Scientist: The binder covers a mostly helical surface, part hydrophobic and part charged, on a beta-lactamase from an unclassified Campylobacter. The binder is an antibody Fv, with each chain numbered sequentially.

The target, possibly just one domain of the protein, is: MRILLACVFMFIQIFADQSDITQEMSALEQGCKNSVAKDCYRLGIIFEMQKNQAKAAEYYNLGCELGNMSACHDFAIISLEIPDANKSKIGD

The starting design is: VH: EVQLLESGPELVRLGASVKVSCKASGYTFTSFFMYWVKQSHGKSLEWIGYIFPRRGGTSYNQKFKGKATLTVDKSSSTAFMHLNSLTSEDSAVYYCARGLFYGRVPTEDMYWGQGTSVTVSS VL: DIVMTQAAPSVPVTPGESVSISCRSSKSLEDLFGNQELYWFLQRPGQSPQLLIYRASNRASGVPDRFSGSGSGTAFTLRISKVEAEDVGVYYCMQDEEVPLTFGGGTKLDVK

A model of the two together, with the target as the first chain:
């Protein structure tokens, strides 16, 4: 727990400010729209780190449909944890 | 104690269908991917696809799309593979296998069924 | 599809010798976390496949330490030190980075 949180903070601090993260997310969203499966998966990771489980699940599912196996595994697990109200939005 | 028990050998006619079962025990069936793998005589292994039993989500090797259908019965902890429109090229041993991972975390091992021989007669 | 190539279809070996089995992929198998999504299986005669190595270098439960895996990117090696008679069978590499999962053609270890 504490080690994972420290790594997340160090990652954010390495990127220095919010505009860098926003630019990365915009580039990943474009890559994901262009069927780059790893970009969908990375975007899912970012949303999960921001505690947006619904968006994380959405992008994990897109990465999985595009053939990234790590995204398939993470989609499967996160879909176990999402409350019933959010499950209708994921499609699985 | 994890076990995957597949259904017995099948001898089927050209153009028929077959349904192979894979009964799982010794673990939480709904939390692991179930893979299906084909091995033609004297040849390498081919991945058919997976099913995630919690919600029935599937992924298929494009080569088997339209040929194989993967389903589960959660109440009996049983996975199924249905093969349609059988040809001689479908004659093979078919394995079910429980994936190694719970999410991103590897578990102790990957577990395989004993294999189901399917022979398509001309 | 990622093509997995095992250049040697068979390797003869005498018990007590060491052997290396090579596997190459047509695309990098490195995931976002630096894991090499490369797996080794042994299929003994008349048996189901058995996992030996996951993520290029980690032994599965119960696998003797004479089995070791190495490599990264597109080139991988399974090493078996002090081969024993029960090591006979066909060794397959497999990638789990992208769908469809694909296997190498296999390398038969012919233990004399």
């Amino acid at each position: 727990m504490r080690i994972l949180l420290a790594c997340v903070f160090m990652f954010i601090q390495i990127f220095a400010d919010q505009s860098d993260i926003t630019q990365e997310m915009s580039a990943l969203e474009q890559g994901c729209k262009n069927s780059v499966a790893k970009d969908c998966y990375r975007l899912g990771i970012i949303f999960e780190m921001q505690k947006n489980q619904a968006k994380a699940a959405e992008y994990y599912n897109l990465g999985c449909e595009l053939g990234n196996m790590s995204a398939c595994h993470d989609f499967a697990i996160i879909s176990l944890e999402i409350p019933d109200a959010n499950k209708s939005k994921i499609g699985d | 104690e994890v076990q995957l028990l597949e259904s017995g050998p099948e001898l089927v006619r050209l153009g028929a269908s077959v349904k192979v079962s894979c009964k799982a025990s010794g673990y939480t069936f709904t939390s692991f991917f179930m893979y299906w793998v084909k091995q033609s005589h004297g040849k390498s292994l081919e991945w058919i696809g997976y099913i995630f039993p919690r919600r029935g989500g599937t992924s298929y090797n494009q080569k088997f799309k339209g040929k194989a259908t993967l389903t589960v019965d959660k109440s009996s902890s049983t996975a199924f593979m249905h093969l349609n429109s059988l040809t001689s090229e479908d004659s093979a041993v078919y394995y079910c296998a429980r994936g190694l991972f719970y999410g991103r975390v590897p578990t102790e091992d990957m577990y395989w069924g004993q294999g189901t021989s399917v022979t398509v007669s001309s | 599809d990622i093509v997995m190539t095992q250049a040697a279809p068979s390797v003869p070996v005498t018990p007590g010798e060491s052997v290396s089995i090579s596997c190459r992929s047509s695309k990098s198998l490195e995931d976002l976390f630096g894991n090499q999504e490369l797996y080794w299986f042994l299929q003994r005669p008349g048996q189901s496949p058995q996992l030996l190595i996951y993520r290029a270098s980690n032994r599965a439960s119960g696998v003797p330490d004479r089995f070791s895996g190495s490599g990264s990117g597109t080139a991988f090696t399974l090493r078996i030190s002090k081969v024993e008679a029960e090591d006979v069978g066909v060794y397959y590499c497999m990638q789990d980075e992208e769908v469809p999962l694909t296997f190498g053609g296999g390398t038969k270890l012919d233990v004399k």

Colleague: The structures and every shift in binding come from computation, with no measurement to confirm them. Each mutant is built on the best design so far and compared with it.

Scientist: Heavy Gly57, in CDR-H2, has no steady target contact. Would Gly57→Leu disrupt binding?

Colleague: No, it is predicted to enhance binding, and it carries forward. Leucine packs against target Phe75, probably covering hydrophobic surface that glycine cannot reach. That apparently outweighs heavy Arg55 losing touch with target Lys87 and Asp92.

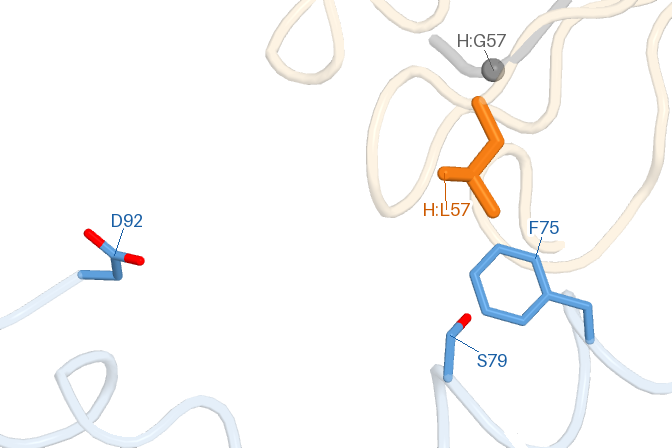
Heavy Gly57→Leu near target Phe75, Ser79 and Asp92, with the old side chain gray, the new one orange and the target blue. Dashes in these pictures mark polar contacts in a single prediction; the discussion ignores those that don't recur across predictions.

Scientist: In the same loop, heavy Tyr50 rests on target Met69 and Cys72, while heavy Arg55 hydrogen-bonds to the backbone of target Ser79. Which way do Tyr50→His and Arg55→Trp shift affinity?

Colleague: Sharply downward, by prediction. No reliable pose emerges, so any reason is tentative: histidine may cover the hydrophobic patch poorly, or tryptophan may be too bulky.

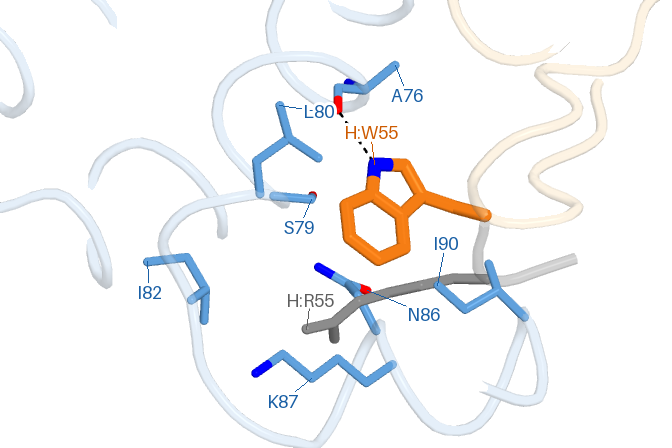
Heavy Arg55→Trp near target Ala76, Ser79, Leu80 and Lys87.

Scientist: Light Leu32, in CDR-L1, lies against target Tyr41 and Arg42. Would Leu32→Gln, with heavy Arg55→Gly removing the side chain at target Ser79, change binding?

Colleague: Yes, modelled binding is much weaker. Glutamine keeps target Tyr41 and bonds to the target Lys38 backbone, but leaves Arg42. Glycine only grazes target Asp92, and heavy Phe33 loses target Met69. The lost Ser79 bond could matter, though the replacements can't be separated.

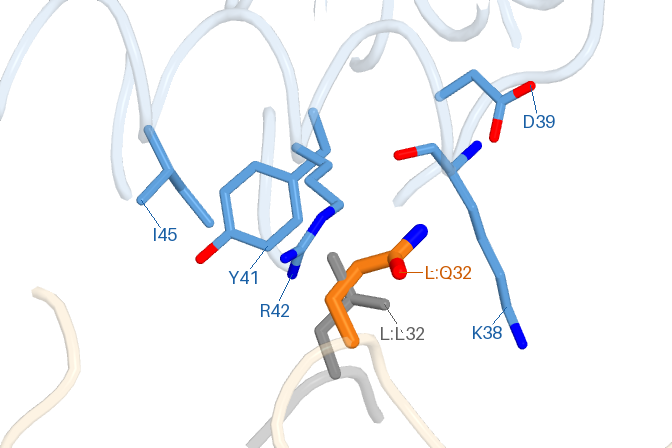
Light Leu32→Gln near target Lys38, Tyr41 and Arg42.

Scientist: Heavy Phe52 covers target Ala76 and Leu80. In CDR-H3, heavy Phe101 touches target His73, and heavy Arg104 forms a salt bridge with target Asp74. Do Phe52→Val, Phe101→Tyr and Arg104→His push affinity up or down?

Colleague: Far down in the prediction, with no dependable pose. Valine offers less surface, and histidine is short and mostly neutral, so lost packing and a lost salt bridge are both plausible causes.

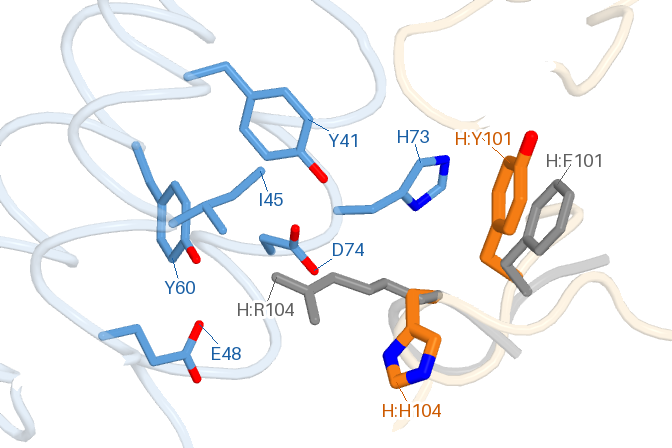
Heavy Arg104→His and Phe101→Tyr, laid onto the earlier design's pose, near target Glu48, His73 and Asp74.

Scientist: In CDR-L1, light Glu30 bonds through its backbone to target Lys38, and light Phe33 sits on target Tyr41 and Ile45. Tighter or looser after Glu30→Tyr and Phe33→Met?

Colleague: Looser, as computed. Tyrosine keeps the backbone bond, but methionine finds no steady contact, suggesting that this patch suits a flat ring. Heavy Phe33 also loses target Met69, and heavy Phe52 loses target Leu80.

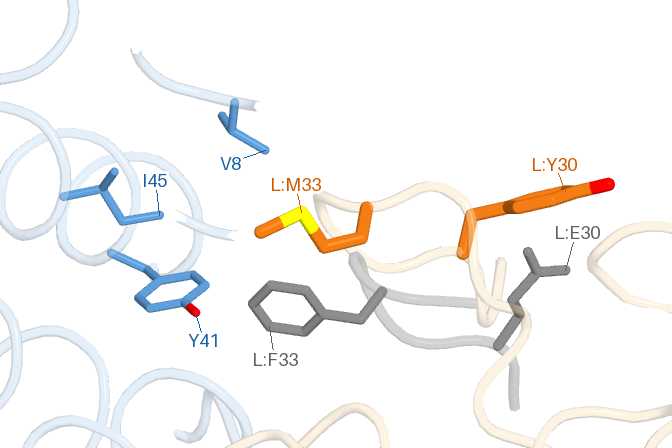
Light Phe33→Met and Glu30→Tyr near target Tyr41 and Ile45.

Scientist: Heavy Tyr35, in CDR-H1, just brushes target Met69 and His73. What is your verdict on Tyr35→Arg, with heavy Phe52→Ser at target Ala76 and Leu80?

Colleague: Very unfavourable; predicted binding falls and the pose is uncertain. Arginine may put a charge in hydrophobic surroundings, and serine gives up the ring. Both mutants that shrink heavy Phe52 fare badly, though neither isolates it.

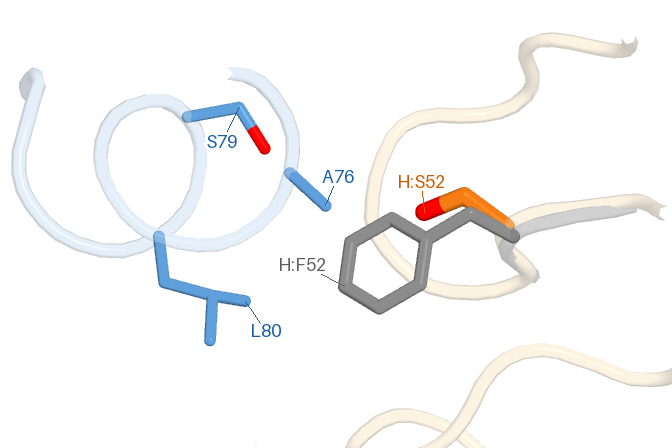
Heavy Phe52→Ser, laid onto the earlier design's pose, near target Ala76, Ser79 and Leu80.

Scientist: Heavy Phe33, in CDR-H1, nestles among target Met69, Cys72, His73 and Ala76. Would Phe33→Tyr alone disrupt binding?

Colleague: Yes, the prediction is severe disruption, without a trustworthy pose. Only a hydroxyl is added, so I infer a snug site with no room or hydrogen-bond partner for it.

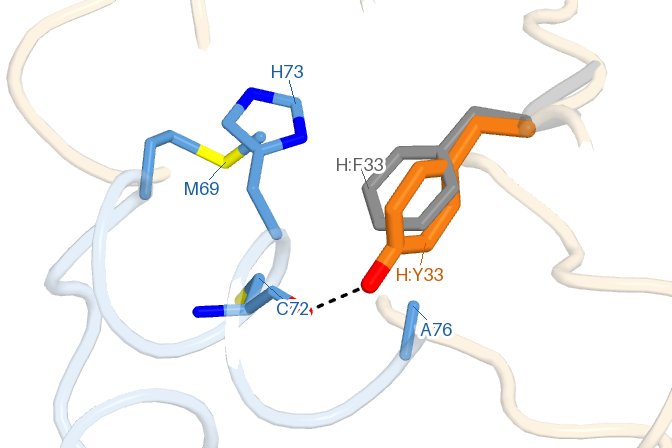
Heavy Phe33→Tyr near target Met69, Cys72, His73 and Ala76.

Scientist: Light Glu30 has its backbone bond to target Lys38, and light Leu32 touches target Tyr41 and Arg42. Where does affinity go with Glu30→Tyr and Leu32→Ala?

Colleague: It is expected to drop steeply. The Lys38 bond survives, and alanine still touches both partners, adding a backbone bond to target Arg42. However, heavy Phe33 loses target Met69 and heavy Phe101 loses target His73. Perhaps leucine's bulk helps seat the whole antibody.

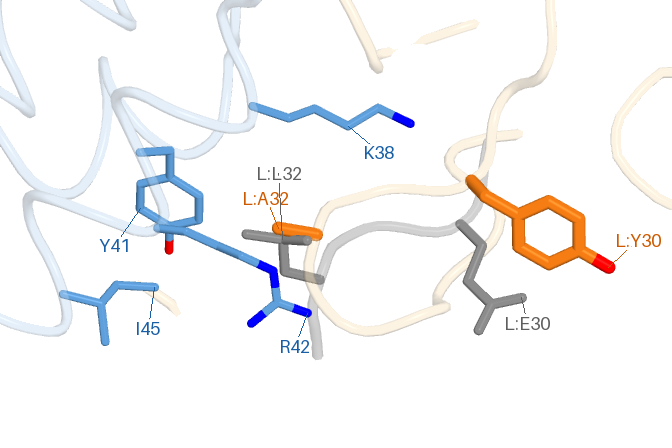
Light Leu32→Ala and Glu30→Tyr near target Lys38, Tyr41 and Arg42.

Scientist: Heavy Arg54, in CDR-H2, leans on target Leu80. Would Arg54→Leu bind any differently?

Colleague: Yes, more weakly in the model. Leucine still meets target Leu80, so the contacts don't explain the loss.

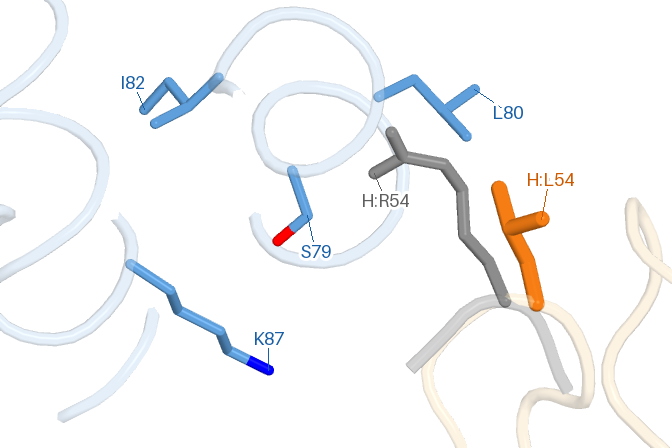
Heavy Arg54→Leu near target Ser79, Leu80 and Lys87.

Scientist: Heavy Arg55 bonds to target Ser79 and heavy Arg104 pairs with target Asp74. Light Glu97, in CDR-L3, pairs with target Lys38 and bonds backbone to backbone with target Met69. Up or down for heavy Arg55→Asn, heavy Arg104→Asn and light Glu97→Gln?

Colleague: Down a long way, as predicted affinity goes. Heavy Asn55 trades target Ser79 for Leu80, heavy Asn104 hydrogen-bonds to target Asp74, and light Gln97 keeps the backbone bond. Both salt bridges vanish, and heavy Phe33 and Phe52 lose some packing. Neutral amides may be poor substitutes for charges here.

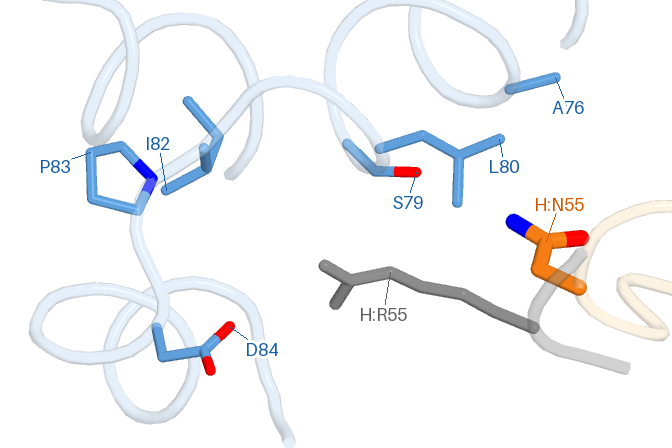
Heavy Arg55→Asn near target Ala76, Ser79 and Leu80.

Scientist: Heavy Phe33 fills the site around target Met69 and His73, heavy Arg54 touches target Leu80, and light Leu32 touches target Tyr41 and Arg42. Tighter or looser with heavy Phe33→Ser, heavy Arg54→Trp and light Leu32→Glu?

Colleague: Much looser, the prediction says. Tryptophan adds target Lys87 and a bond to the Ser79 backbone, and glutamate adds target Lys38 and a bond to Asn68. But serine makes no steady contact. I suspect new contacts elsewhere cannot repay the loss of that central ring.

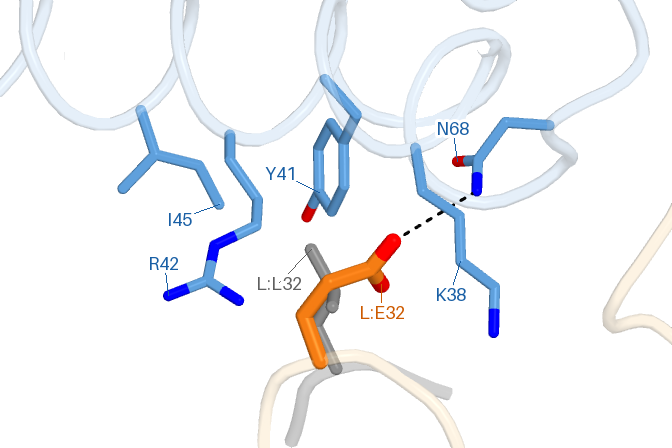
Light Leu32→Glu near target Lys38, Tyr41, Arg42 and Asn68.

Scientist: Heavy Gly99, in CDR-H3, has no steady contact. Light Val99, in CDR-L3, touches target Gly67 and Met69, and heavy Arg55 bonds to target Ser79. How do you judge heavy Arg55→Lys, heavy Gly99→Asp and light Val99→Met?

Colleague: Favourable; computed binding goes up, and all three carry forward. Lysine keeps the Ser79 bond and adds target Leu80, while aspartate hydrogen-bonds to target His73. Methionine keeps valine's packing and backbone bond to target Gly67, and extends to target Cys64 and Cys72. Heavy Tyr35 also settles on target Met69. Adding contacts while keeping the old ones probably helps, but the credit is shared.

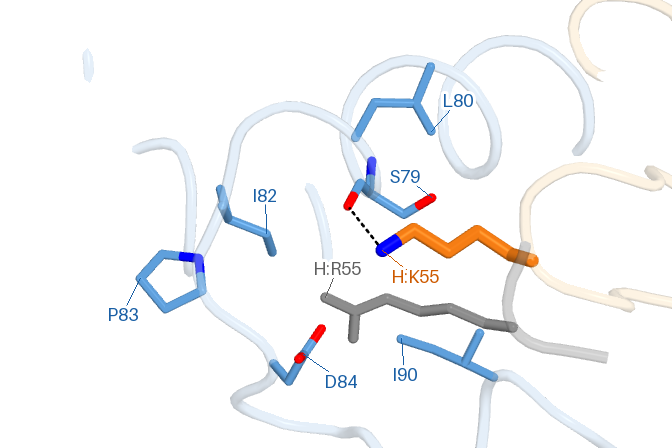
Heavy Arg55→Lys near target Ser79 and Leu80.

Scientist: Light Asp96, in CDR-L3, hardly reaches target Met69, and heavy Phe101 rests on target His73. Would light Asp96→Met with heavy Phe101→Tyr disrupt binding?

Colleague: No, modelled binding improves, and both are kept. Tyrosine stays on target His73, while methionine packs against target Met69, plausibly a better neighbour for it than a carboxylate. Neither is tested alone, but tyrosine now looks a less likely cause of the earlier triple mutant's loss.

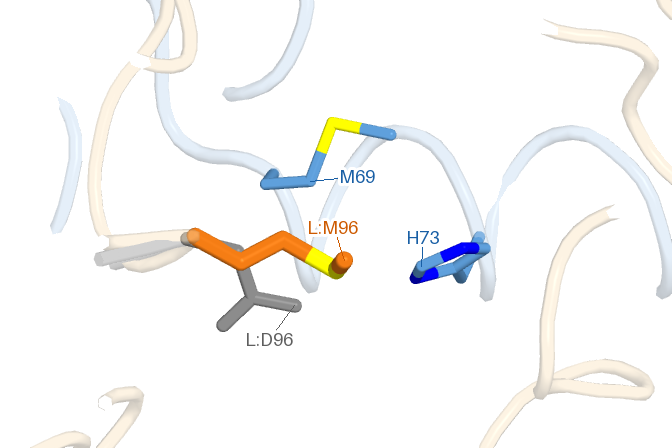
Light Asp96→Met near target Met69 and His73.

Scientist: Light Leu29, in CDR-L1, has no steady target contact. Which direction for Leu29→Val?

Colleague: Neither; predicted affinity is about unchanged. Valine also stays clear of the target, so leucine remains.

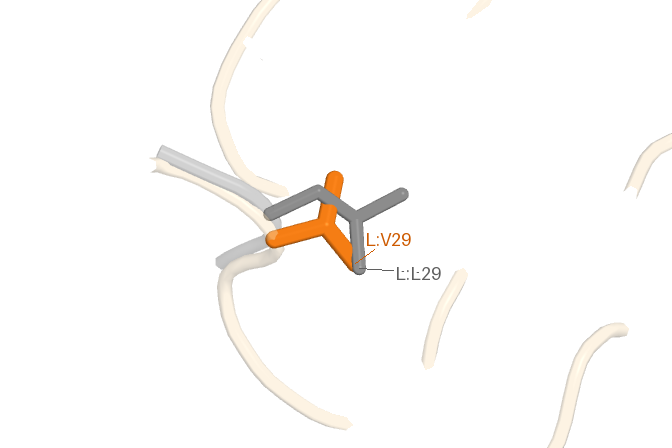
Light Leu29→Val, with no target residue close enough to draw.

Scientist: Heavy Phe32, in CDR-H1, also lacks a steady contact. Would Phe32→Tyr make a difference?

Colleague: Essentially none is predicted, and it isn't kept. Tyrosine doesn't engage the target, which probably explains why a hydroxyl is tolerated here, unlike at neighbouring heavy Phe33.

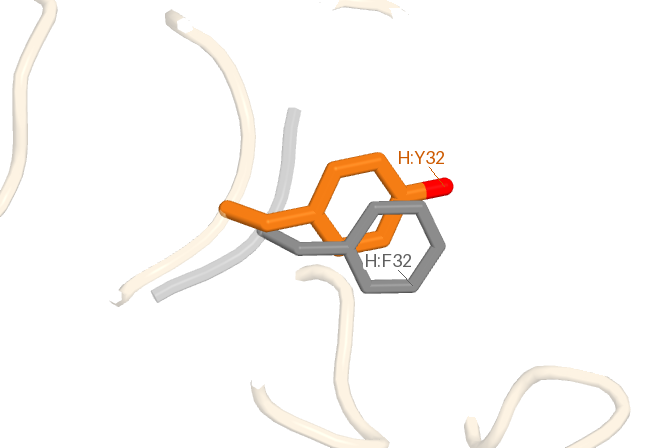
Heavy Phe32→Tyr, with no target residue near enough to show.

Scientist: Light Glu30 still bonds through its backbone to target Lys38. Does Glu30→Trp move affinity up or down?

Colleague: Neither, it seems from the prediction, so glutamate stays. The bond persists, apparently indifferent to the side chain. That hints that the earlier losses involving light Glu30→Tyr come from the accompanying replacements.

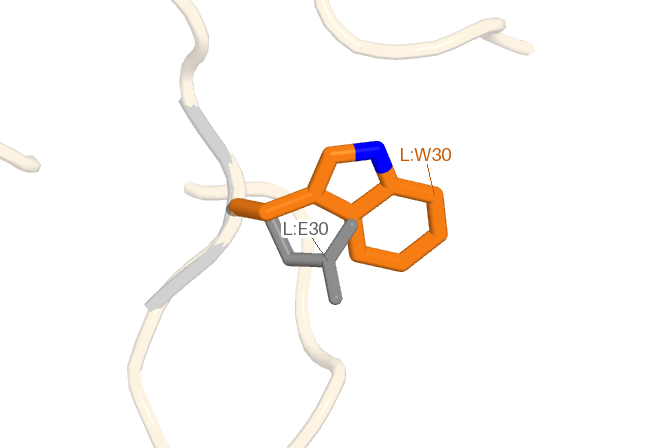
Light Glu30→Trp, with no target residue in drawing range.

Scientist: Heavy Tyr102, in CDR-H3, lies on target Ile77. Tighter or looser after Tyr102→His?

Colleague: Neither, really, in the model, and tyrosine stays. Histidine lets go of target Ile77 and heavy Arg104 loses a hydrogen bond to target Tyr41, while heavy Leu57 gains target Ala76. The changes may offset each other, or the lost contacts may count for little.

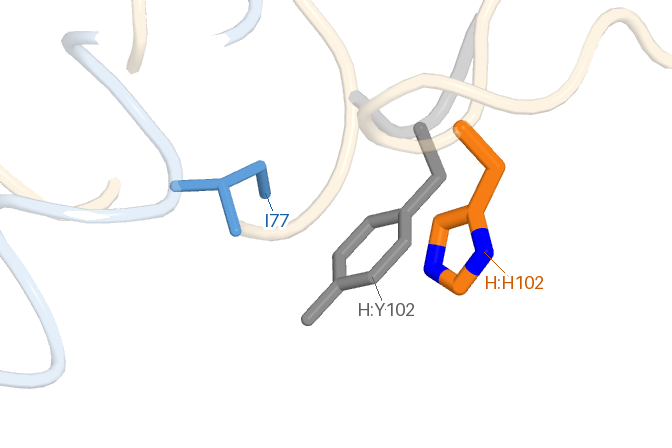
Heavy Tyr102→His near target Ile77.

Scientist: Heavy Asp99 hydrogen-bonds to target His73, and heavy Tyr101 packs against it. Your verdict on Asp99→His and Tyr101→Glu?

Colleague: Strongly unfavourable; expected binding goes down. Histidine touches target His73 without the bond, and glutamate scarcely reaches it. Heavy Phe33 loses target Met69 and Cys72, and heavy Tyr102 loses target Ile77, although heavy Leu57 gains target Ala76. Disturbing both partners of His73 may unsettle the centre.

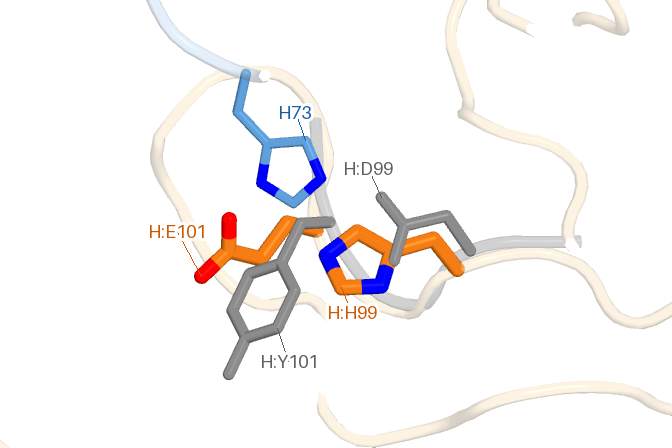
Heavy Asp99→His and Tyr101→Glu near target His73.

Scientist: Which design is best overall?

Colleague: The one combining heavy Arg55→Lys, Gly57→Leu, Gly99→Asp and Phe101→Tyr with light Asp96→Met and Val99→Met. It is predicted to bind far better than the start, with a confidently modelled interface.

Its sequence is: VH: EVQLLESGPELVRLGASVKVSCKASGYTFTSFFMYWVKQSHGKSLEWIGYIFPRKGLTSYNQKFKGKATLTVDKSSSTAFMHLNSLTSEDSAVYYCARDLYYGRVPTEDMYWGQGTSVTVSS VL: DIVMTQAAPSVPVTPGESVSISCRSSKSLEDLFGNQELYWFLQRPGQSPQLLIYRASNRASGVPDRFSGSGSGTAFTLRISKVEAEDVGVYYCMQMEEMPLTFGGGTKLDVK

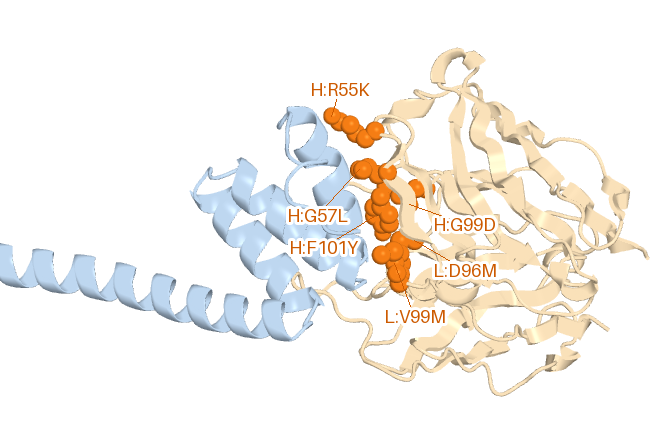
The whole final complex, with the target pale blue, the binder pale orange and side chains that differ from the start as orange spheres.

Scientist: So what does this target want from a binder?

Colleague: The predictions favour hydrophobic cover around target Met69, Cys72 and Ala76: phenylalanine at heavy 33, rings at heavy 50 and 52, and methionines at light 96 and 99. Leucine at heavy 57 adds target Phe75. Target His73 seems to suit aspartate at heavy 99 beside a ring at heavy 101, and target Tyr41 suits light Leu32 and Phe33.

They also favour long, charged side chains around that core: heavy Arg104 bridging target Glu48 and Asp74, light Glu97 pairing with target Lys38, and heavy Arg54 and Lys55 by target Leu80 and Ser79.

The clearest things to avoid are tyrosine at heavy 33 and leucine at heavy 54, each predicted to weaken binding on its own. Shrinking the contact rings or neutralising the salt bridges also looks costly, though that evidence comes from combined replacements.